The target was a SpoVT-AbrB domain-containing protein from Bacillaceae, with this sequence: MWEKYKCKDFSKTGNVTLPNQWRKQFGLVPGRQAEICYDEEAIVIKKPEQNSTNNKRYISEKGAIHIPKEIRDISGIQPHQEFCLFVDEQDKCFILKVV

The starting binder was this nanobody, numbered sequentially along its chain: QVQLVESGGGLVQAGGSLRLSCAASGLTVSRSVTGWFRQAPGKEREFVAAINRYGFPKYADSVKGRFTISRDNSKNTQYLQMNSLKPEDTAVYYCAARERRGASIETGYDYWGQGTQVTVSS

Modelled complex:
Amino acid sequence: MWEKYKCKDFSKTGNVTLPNQWRKQFGLVPGRQAEICYDEEAIVIKKPEQNSTNNKRYISEKGAIHIPKEIRDISGIQPHQEFCLFVDEQDKCFILKVV
Amino acid sequence: QVQLVESGGGLVQAGGSLRLSCAASGLTVSRSVTGWFRQAPGKEREFVAAINRYGFPKYADSVKGRFTISRDNSKNTQYLQMNSLKPEDTAVYYCAARERRGASIETGYDYWGQGTQVTVSS
């Protein structure tokens, strides 16, 4: 089951800071890669699956991750547009939905 | 074996409301994409509404603001609340589900219910 964590404006740089509370639990800590995909009309950020060809980005020292341009284009998310971040503890992923 | 069983269809006057239910077995609704389609006589089956496994709904333009899709995970059931019904909403309504991932939630459904008739009289 997922829960809404926070809504905020999307940054000009395309970066999103992941909530610290779940990073270790999800394997999404600084220096590791996360997998980013557009699935079922939402942006999904999770630990890379074995043999996945989906976009992968390194998590920065501040816990931020870049949303690839390809994913931003498909989702339609723009700088300064409001989005909400959700946490799915069961599937161990973060979910971004444009509001 | 996956089964989807619809209920709640019937005859209602224009402007009225109905609530359709779809009880699932053999799959977990909260881990699936589930939705509703409808088919009027002589027409192709059309998308009505769906909710992705993350809980985000999508609606056909013709039903936005009138229909609401929801889930009760404890009963492994999805619902379609239909308000402000019109004669053109008359159709057989089908519950559908898929477990496979995919970008669109309007297509790719593997499991279908038998359908329930909704008739809206003027």

Every structure and outcome here was computed, with no binding measurement behind it.

The first variant made two edits in the binder's CDR3 loop, A to P at position 103 and S to T at position 104. A103 had formed backbone hydrogen bonds with the target's E40 and E41, while S104 only grazed E41. Predicted affinity rose sharply, and this became the parent, the design on which further edits were made. P103 kept the bond to E41 and rested against the target's Y38, T104 stayed peripheral, and the binder's R98 gained a salt bridge to E40. Proline may have stiffened the loop, though neither edit was tested alone.

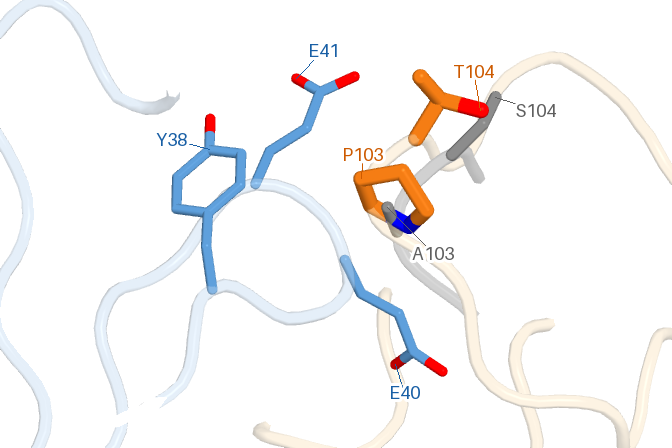
A to P at position 103 and S to T at position 104, with old side chains gray, new ones orange, and target residues Y38, E40 and E41 blue. These views use one predicted model apiece and draw its polar contacts as dashes; a bond that most other predictions lack is treated as absent in the text.

Next came T to H at position 104 with I to R at position 105. T104 had skimmed the target's E40 and E41, whereas I105 lay against both and hydrogen-bonded to E41 through its backbone. Predicted affinity fell steeply, and the binder could not be placed reliably. Arginine might seem a natural partner for glutamates, but perhaps it could not replace isoleucine's packing, or histidine was too bulky.

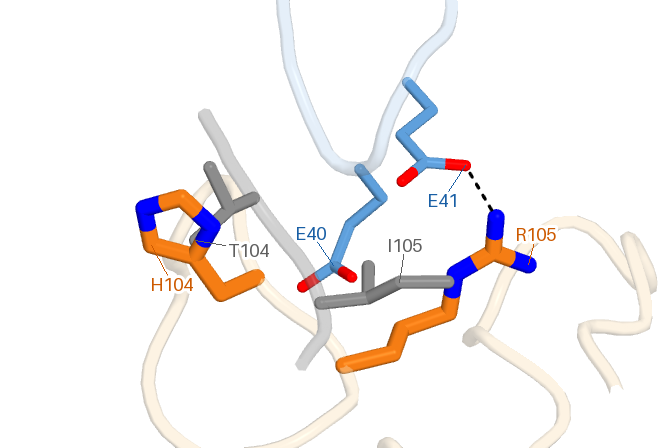
T to H at position 104 and I to R at position 105, beside target residues E40 and E41.

Also in CDR3, R to Q at position 101 replaced an arginine that leaned on the target's D39 and formed a salt bridge with it. The edit was predicted to destabilize the complex greatly. No dependable structure emerged, but neutral glutamine cannot form a salt bridge, so the lost charge was a likely cause.

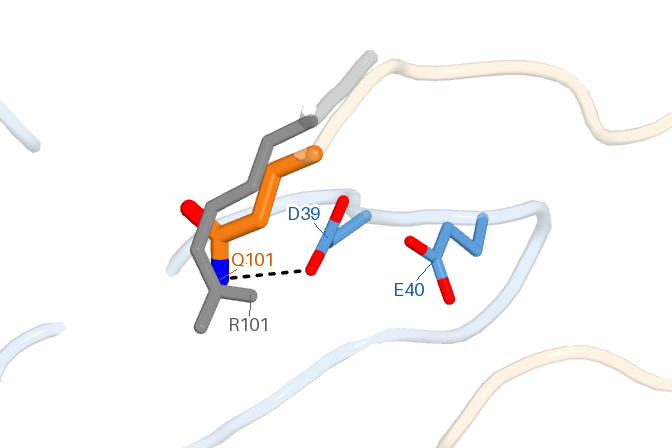
R to Q at position 101, near target residues D39 and E40.

In CDR2, G to S at position 55 added a side chain where the binder had just brushed the target's W2. Predicted affinity was lower than the parent's. Serine made closer contact with W2, so the contacts did not explain the loss; the loop may have preferred a backbone shape that glycine adopts more easily.

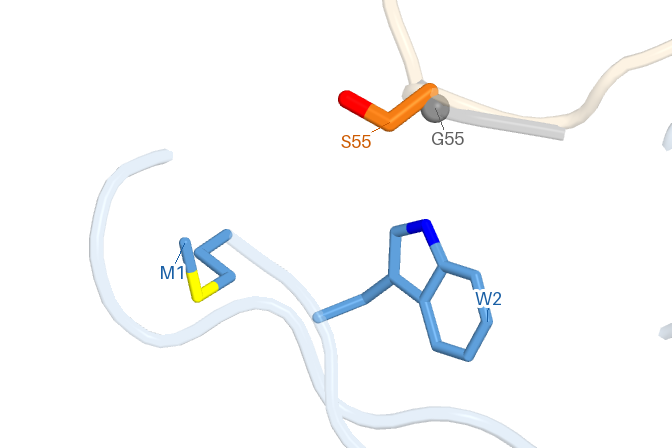
G to S at position 55, with target residues M1 and W2.

Another variant paired R to K at position 53, in CDR2, with P to F at position 103. R53 had held the target's E40 through packing, a salt bridge and a backbone hydrogen bond, and P103 had met Y38 and E41. Predicted affinity was far lower, with no trustworthy binding arrangement. Lysine kept the charge but lacked arginine's reach, and phenylalanine added bulk, so either could have been responsible.

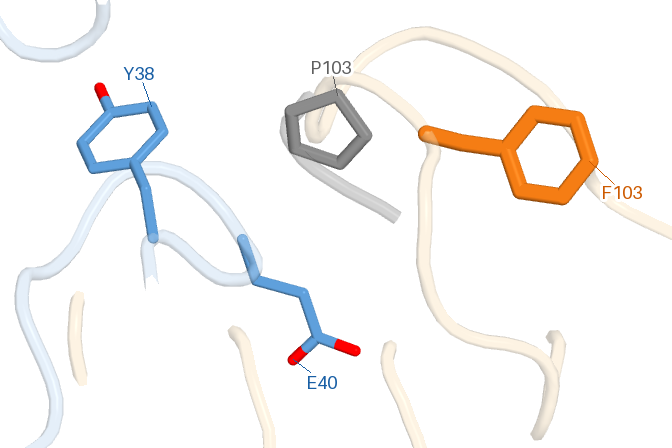
P to F at position 103, overlaid on the parent's pose beside target residues Y38 and E40.

R to H at position 53 changed that same partner of the target's E40 on its own. Predicted affinity fell. Histidine retained the packing and the backbone bond, but offered a hydrogen bond in place of the salt bridge. This suggested that a mostly neutral ring served the glutamate less well than a positive charge.

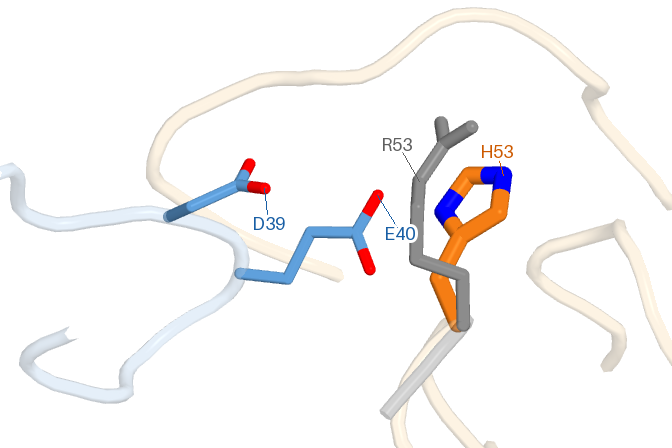
R to H at position 53, alongside target residues D39 and E40.

F to A at position 56 removed a CDR2 ring that had nestled among the target's W2, F86, I95 and K97. Predicted affinity fell a long way, and the binder's position became uncertain. A methyl group probably could not cover this largely hydrophobic patch as phenylalanine had.

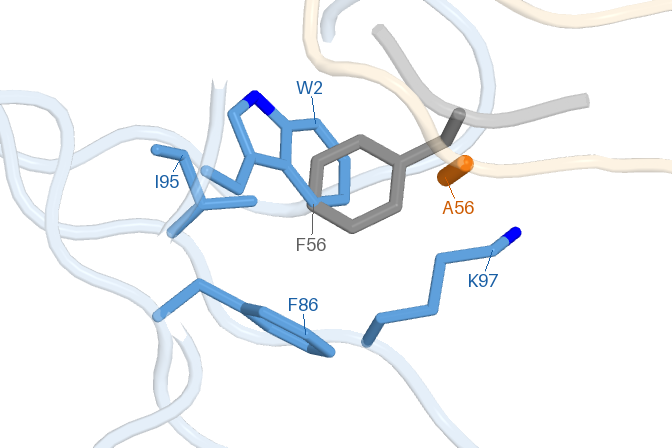
F to A at position 56, among target residues W2, F86, I95 and K97.

F to L at position 56 was then combined with P to S at position 103, altering both the ring in that patch and the proline against the target's Y38. The pair was predicted to destabilize the complex severely, and gave no reliable model. Leucine, though hydrophobic, may have filled the patch poorly, or serine may have loosened CDR3.

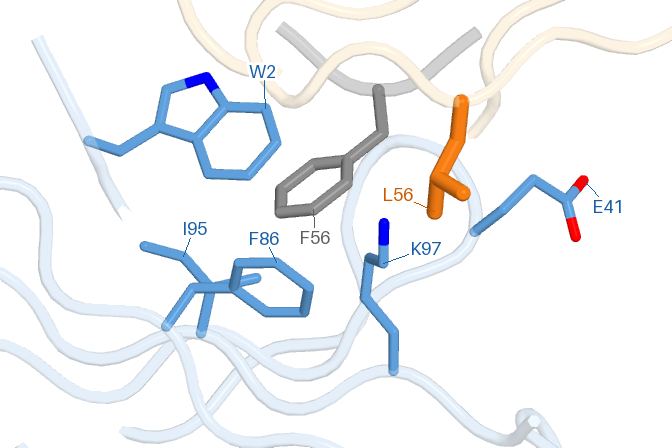
F to L at position 56, with target residues W2, E41, F86, I95 and K97.

I to Q at position 105 exchanged the isoleucine lying along the target's E40 and E41 for a polar residue. Predicted affinity was much lower, and the new contacts could not be established. As with the earlier arginine, a plausible reading was that this position needed nonpolar packing, since even glutamates present a hydrocarbon stem.

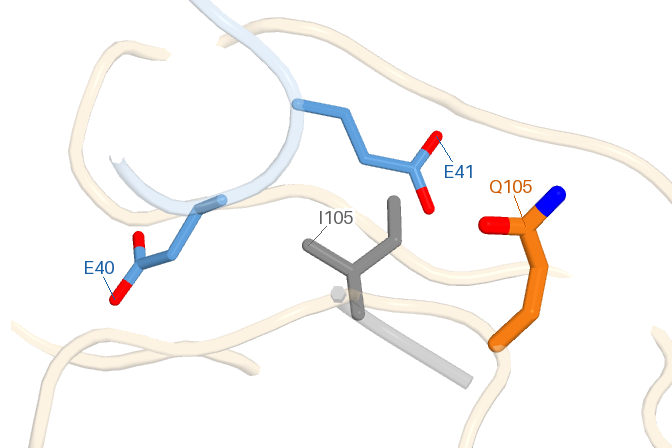
I to Q at position 105, superimposed on the parent's pose near target residues E40 and E41.

P to K at position 103 replaced the proline that touched the target's Y38 and bonded to the backbone of E41. Predicted affinity was essentially unchanged, and the parent kept its proline. The binder shifted, with K103 forming a salt bridge to the target's D39 and a backbone bond to E40. Contacts appeared with the target's W2 and Q90, while the binder's N52 and R53 lost their packing against E40. Gains and losses seemed to cancel.

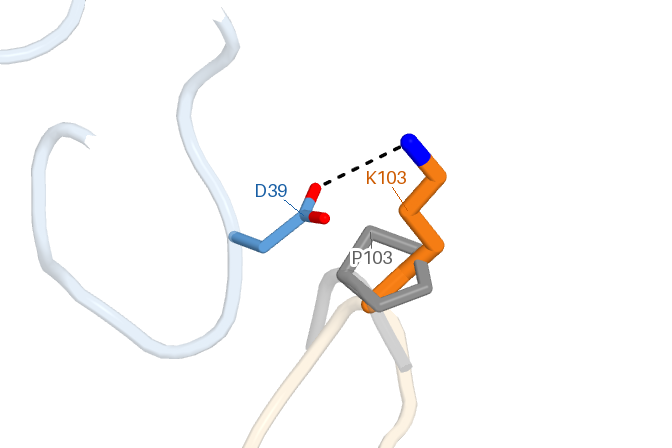
P to K at position 103 beside target residue D39, with the parent laid onto the new pose.

Back in CDR2, N to Y at position 52 enlarged a residue that sat against the target's E40 and hydrogen-bonded to its backbone. Predicted affinity fell heavily, leaving the binding geometry unresolved. There was probably too little room for an aromatic ring so close to E40.

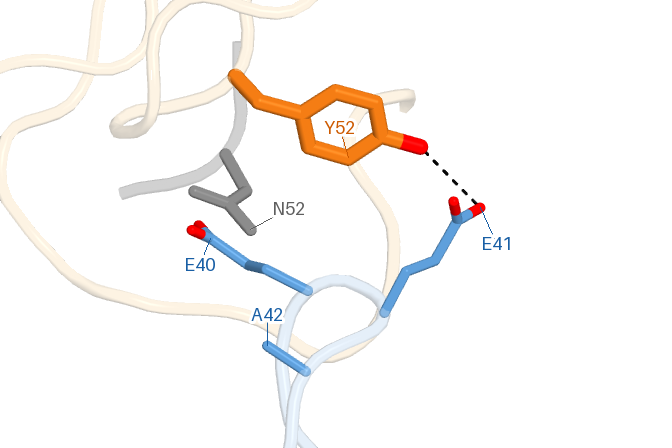
N to Y at position 52, next to target residues E40, E41 and A42.

R to H at position 53 returned alongside F to N at position 56, changing the arginine paired with the target's E40 and the ring in its hydrophobic patch. Predicted affinity was far lower, and no arrangement was convincing. Histidine alone had cost less, which suggested that trading the ring for a small polar amide added to the damage.

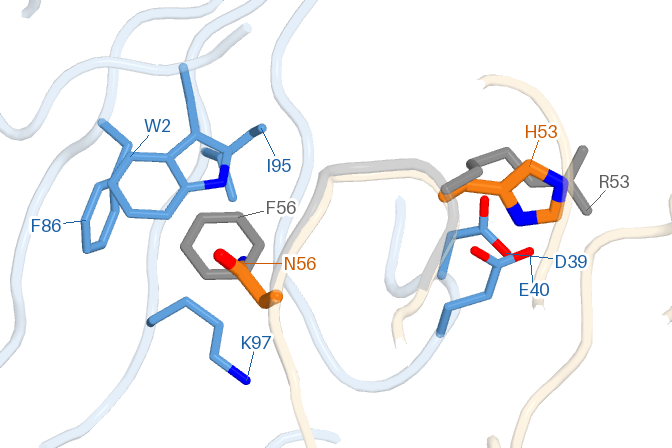
R to H at position 53 and F to N at position 56, overlaid on the parent's pose with target residues W2, D39, E40, F86, I95 and K97.

N to T at position 52 revisited the asparagine bonded to the backbone of the target's E40. This edit was predicted to stabilize the complex, and the variant became the parent. Threonine stayed against E40 without that hydrogen bond, the binder's Y54 gained contact with E40, and its I105 lost the backbone bond to E41. A compact, branched side chain apparently fitted here better than asparagine or tyrosine.

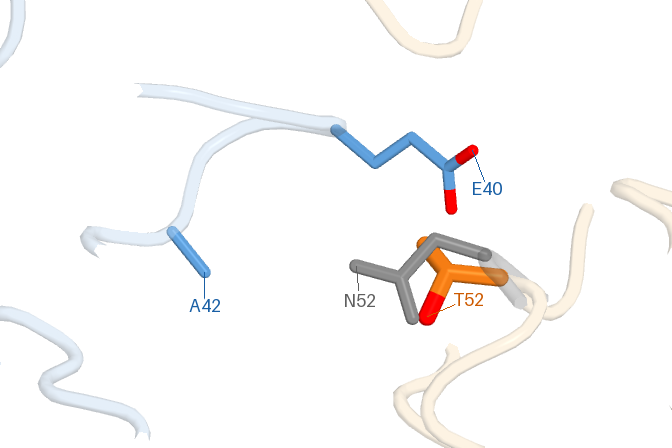
N to T at position 52, with target residues E40 and A42.

On this parent came G to Y at position 55 and G to Y at position 102. G55 had lightly touched the target's W2, while the backbone of G102 bonded to D39 and E40. Predicted affinity fell sharply. Y55 reached the target's M1 and made a backbone bond to W2, but Y102 lost the bond to D39, and the binder's R98 lost its salt bridge. Bulk may have strained either loop.

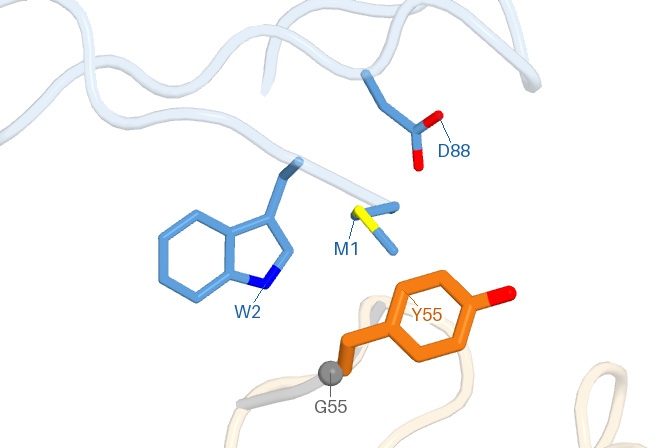
G to Y at position 55, near target residues M1, W2 and D88.

R to P at position 53 replaced the arginine that gripped the target's E40 with both side chain and backbone. Predicted affinity was much lower, and the complex could not be modelled with confidence. Proline has neither a charge nor a backbone NH, so it probably undermined both interactions.

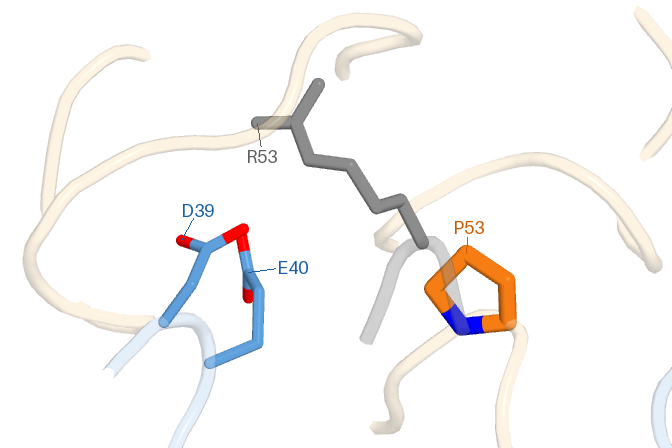
R to P at position 53, beside target residues D39 and E40.

In CDR1, V to L at position 33 lengthened a side chain that also rested on the target's E40. Predicted affinity rose, and the edit was carried into a new parent. Leucine still contacted E40, while the binder's R98 lost its salt bridge there. The longer side chain may have fitted more snugly, though the contacts alone did not account for the gain.

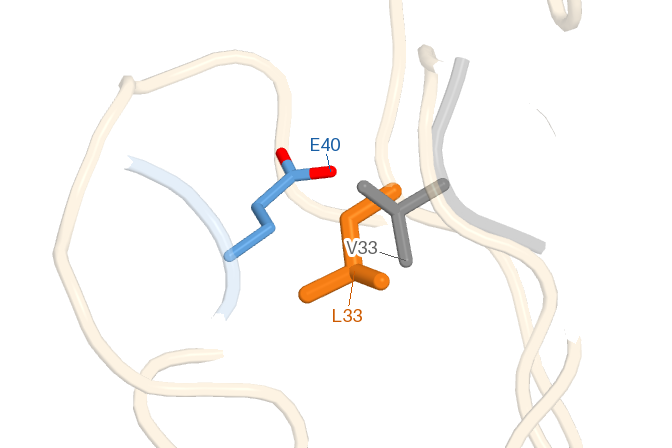
V to L at position 33, with target residue E40.

T to M at position 104 changed a CDR3 residue that hardly reached the target's E40. The edit was predicted to destabilize the complex greatly. Methionine pressed against E40 and E41, and the binder shifted, gaining contacts with the target's W2 and D88. However, its L33 and R53 lost their packing against E40, and R53 its backbone bond there. The larger residue seemed to gain contact at the expense of more valuable interactions.

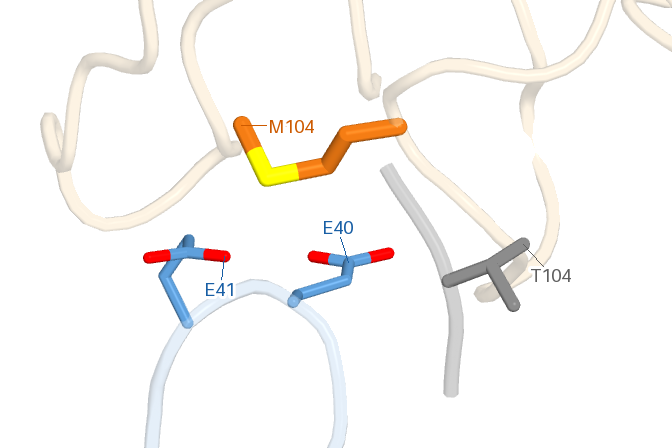
T to M at position 104 near target residues E40 and E41, with the parent laid onto the new pose.

G to S at position 55 was then joined with F to N at position 56. In this parent, the backbone of G55 bonded to the target's W2, and F56 lay among W2, F86, I95 and K97. Predicted affinity fell steeply. Serine only grazed W2 and K97, asparagine offered a hydrogen bond to K97, and the binder's P103 lost its hold on Y38 and E41. New polar contacts, including a salt bridge from the binder's R31 to D91, apparently could not repay the lost packing.

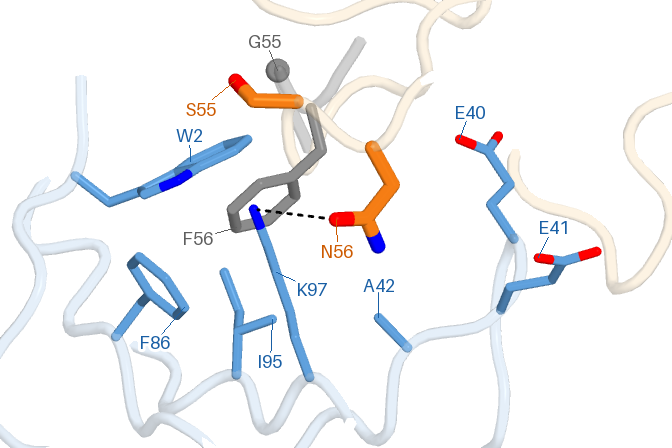
G to S at position 55 and F to N at position 56, with target residues including W2, F86, I95 and K97.

The best design overall carried L33, T52, P103 and T104, and its predicted affinity was far higher than that of the starting nanobody. Its sequence was: QVQLVESGGGLVQAGGSLRLSCAASGLTVSRSLTGWFRQAPGKEREFVAAITRYGFPKYADSVKGRFTISRDNSKNTQYLQMNSLKPEDTAVYYCAARERRGPTIETGYDYWGQGTQVTVSS

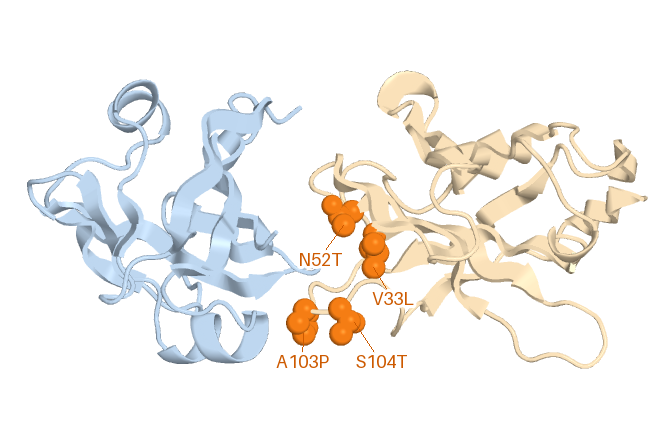
The whole final complex, with the target pale blue, the binder pale orange and the side chains that differ from the start as orange spheres.

Taken together, the predictions favored a binder that enclosed the target's acidic stretch, D39 to E41, and covered the hydrophobic patch nearby. In the confidently modelled final complex, the binder's R53, K58 and R101 supplied salt bridges, and replacing either arginine was costly. Shape appeared to matter too, with leucine at position 33, compact threonine at 52 and nonpolar isoleucine at 105 surrounding the target's E40. The binder's G102 and P103 added backbone hydrogen bonds, although lysine was tolerated at 103. For the patch, the predictions favored phenylalanine at 56, beside a Y54 that contacted the target's V44 and I95 but was never varied. They argued against bulky residues at binder positions 52 and 104, polar ones at 105, smaller ones at 56, and giving up the glycine at 55 or, less certainly, at 102.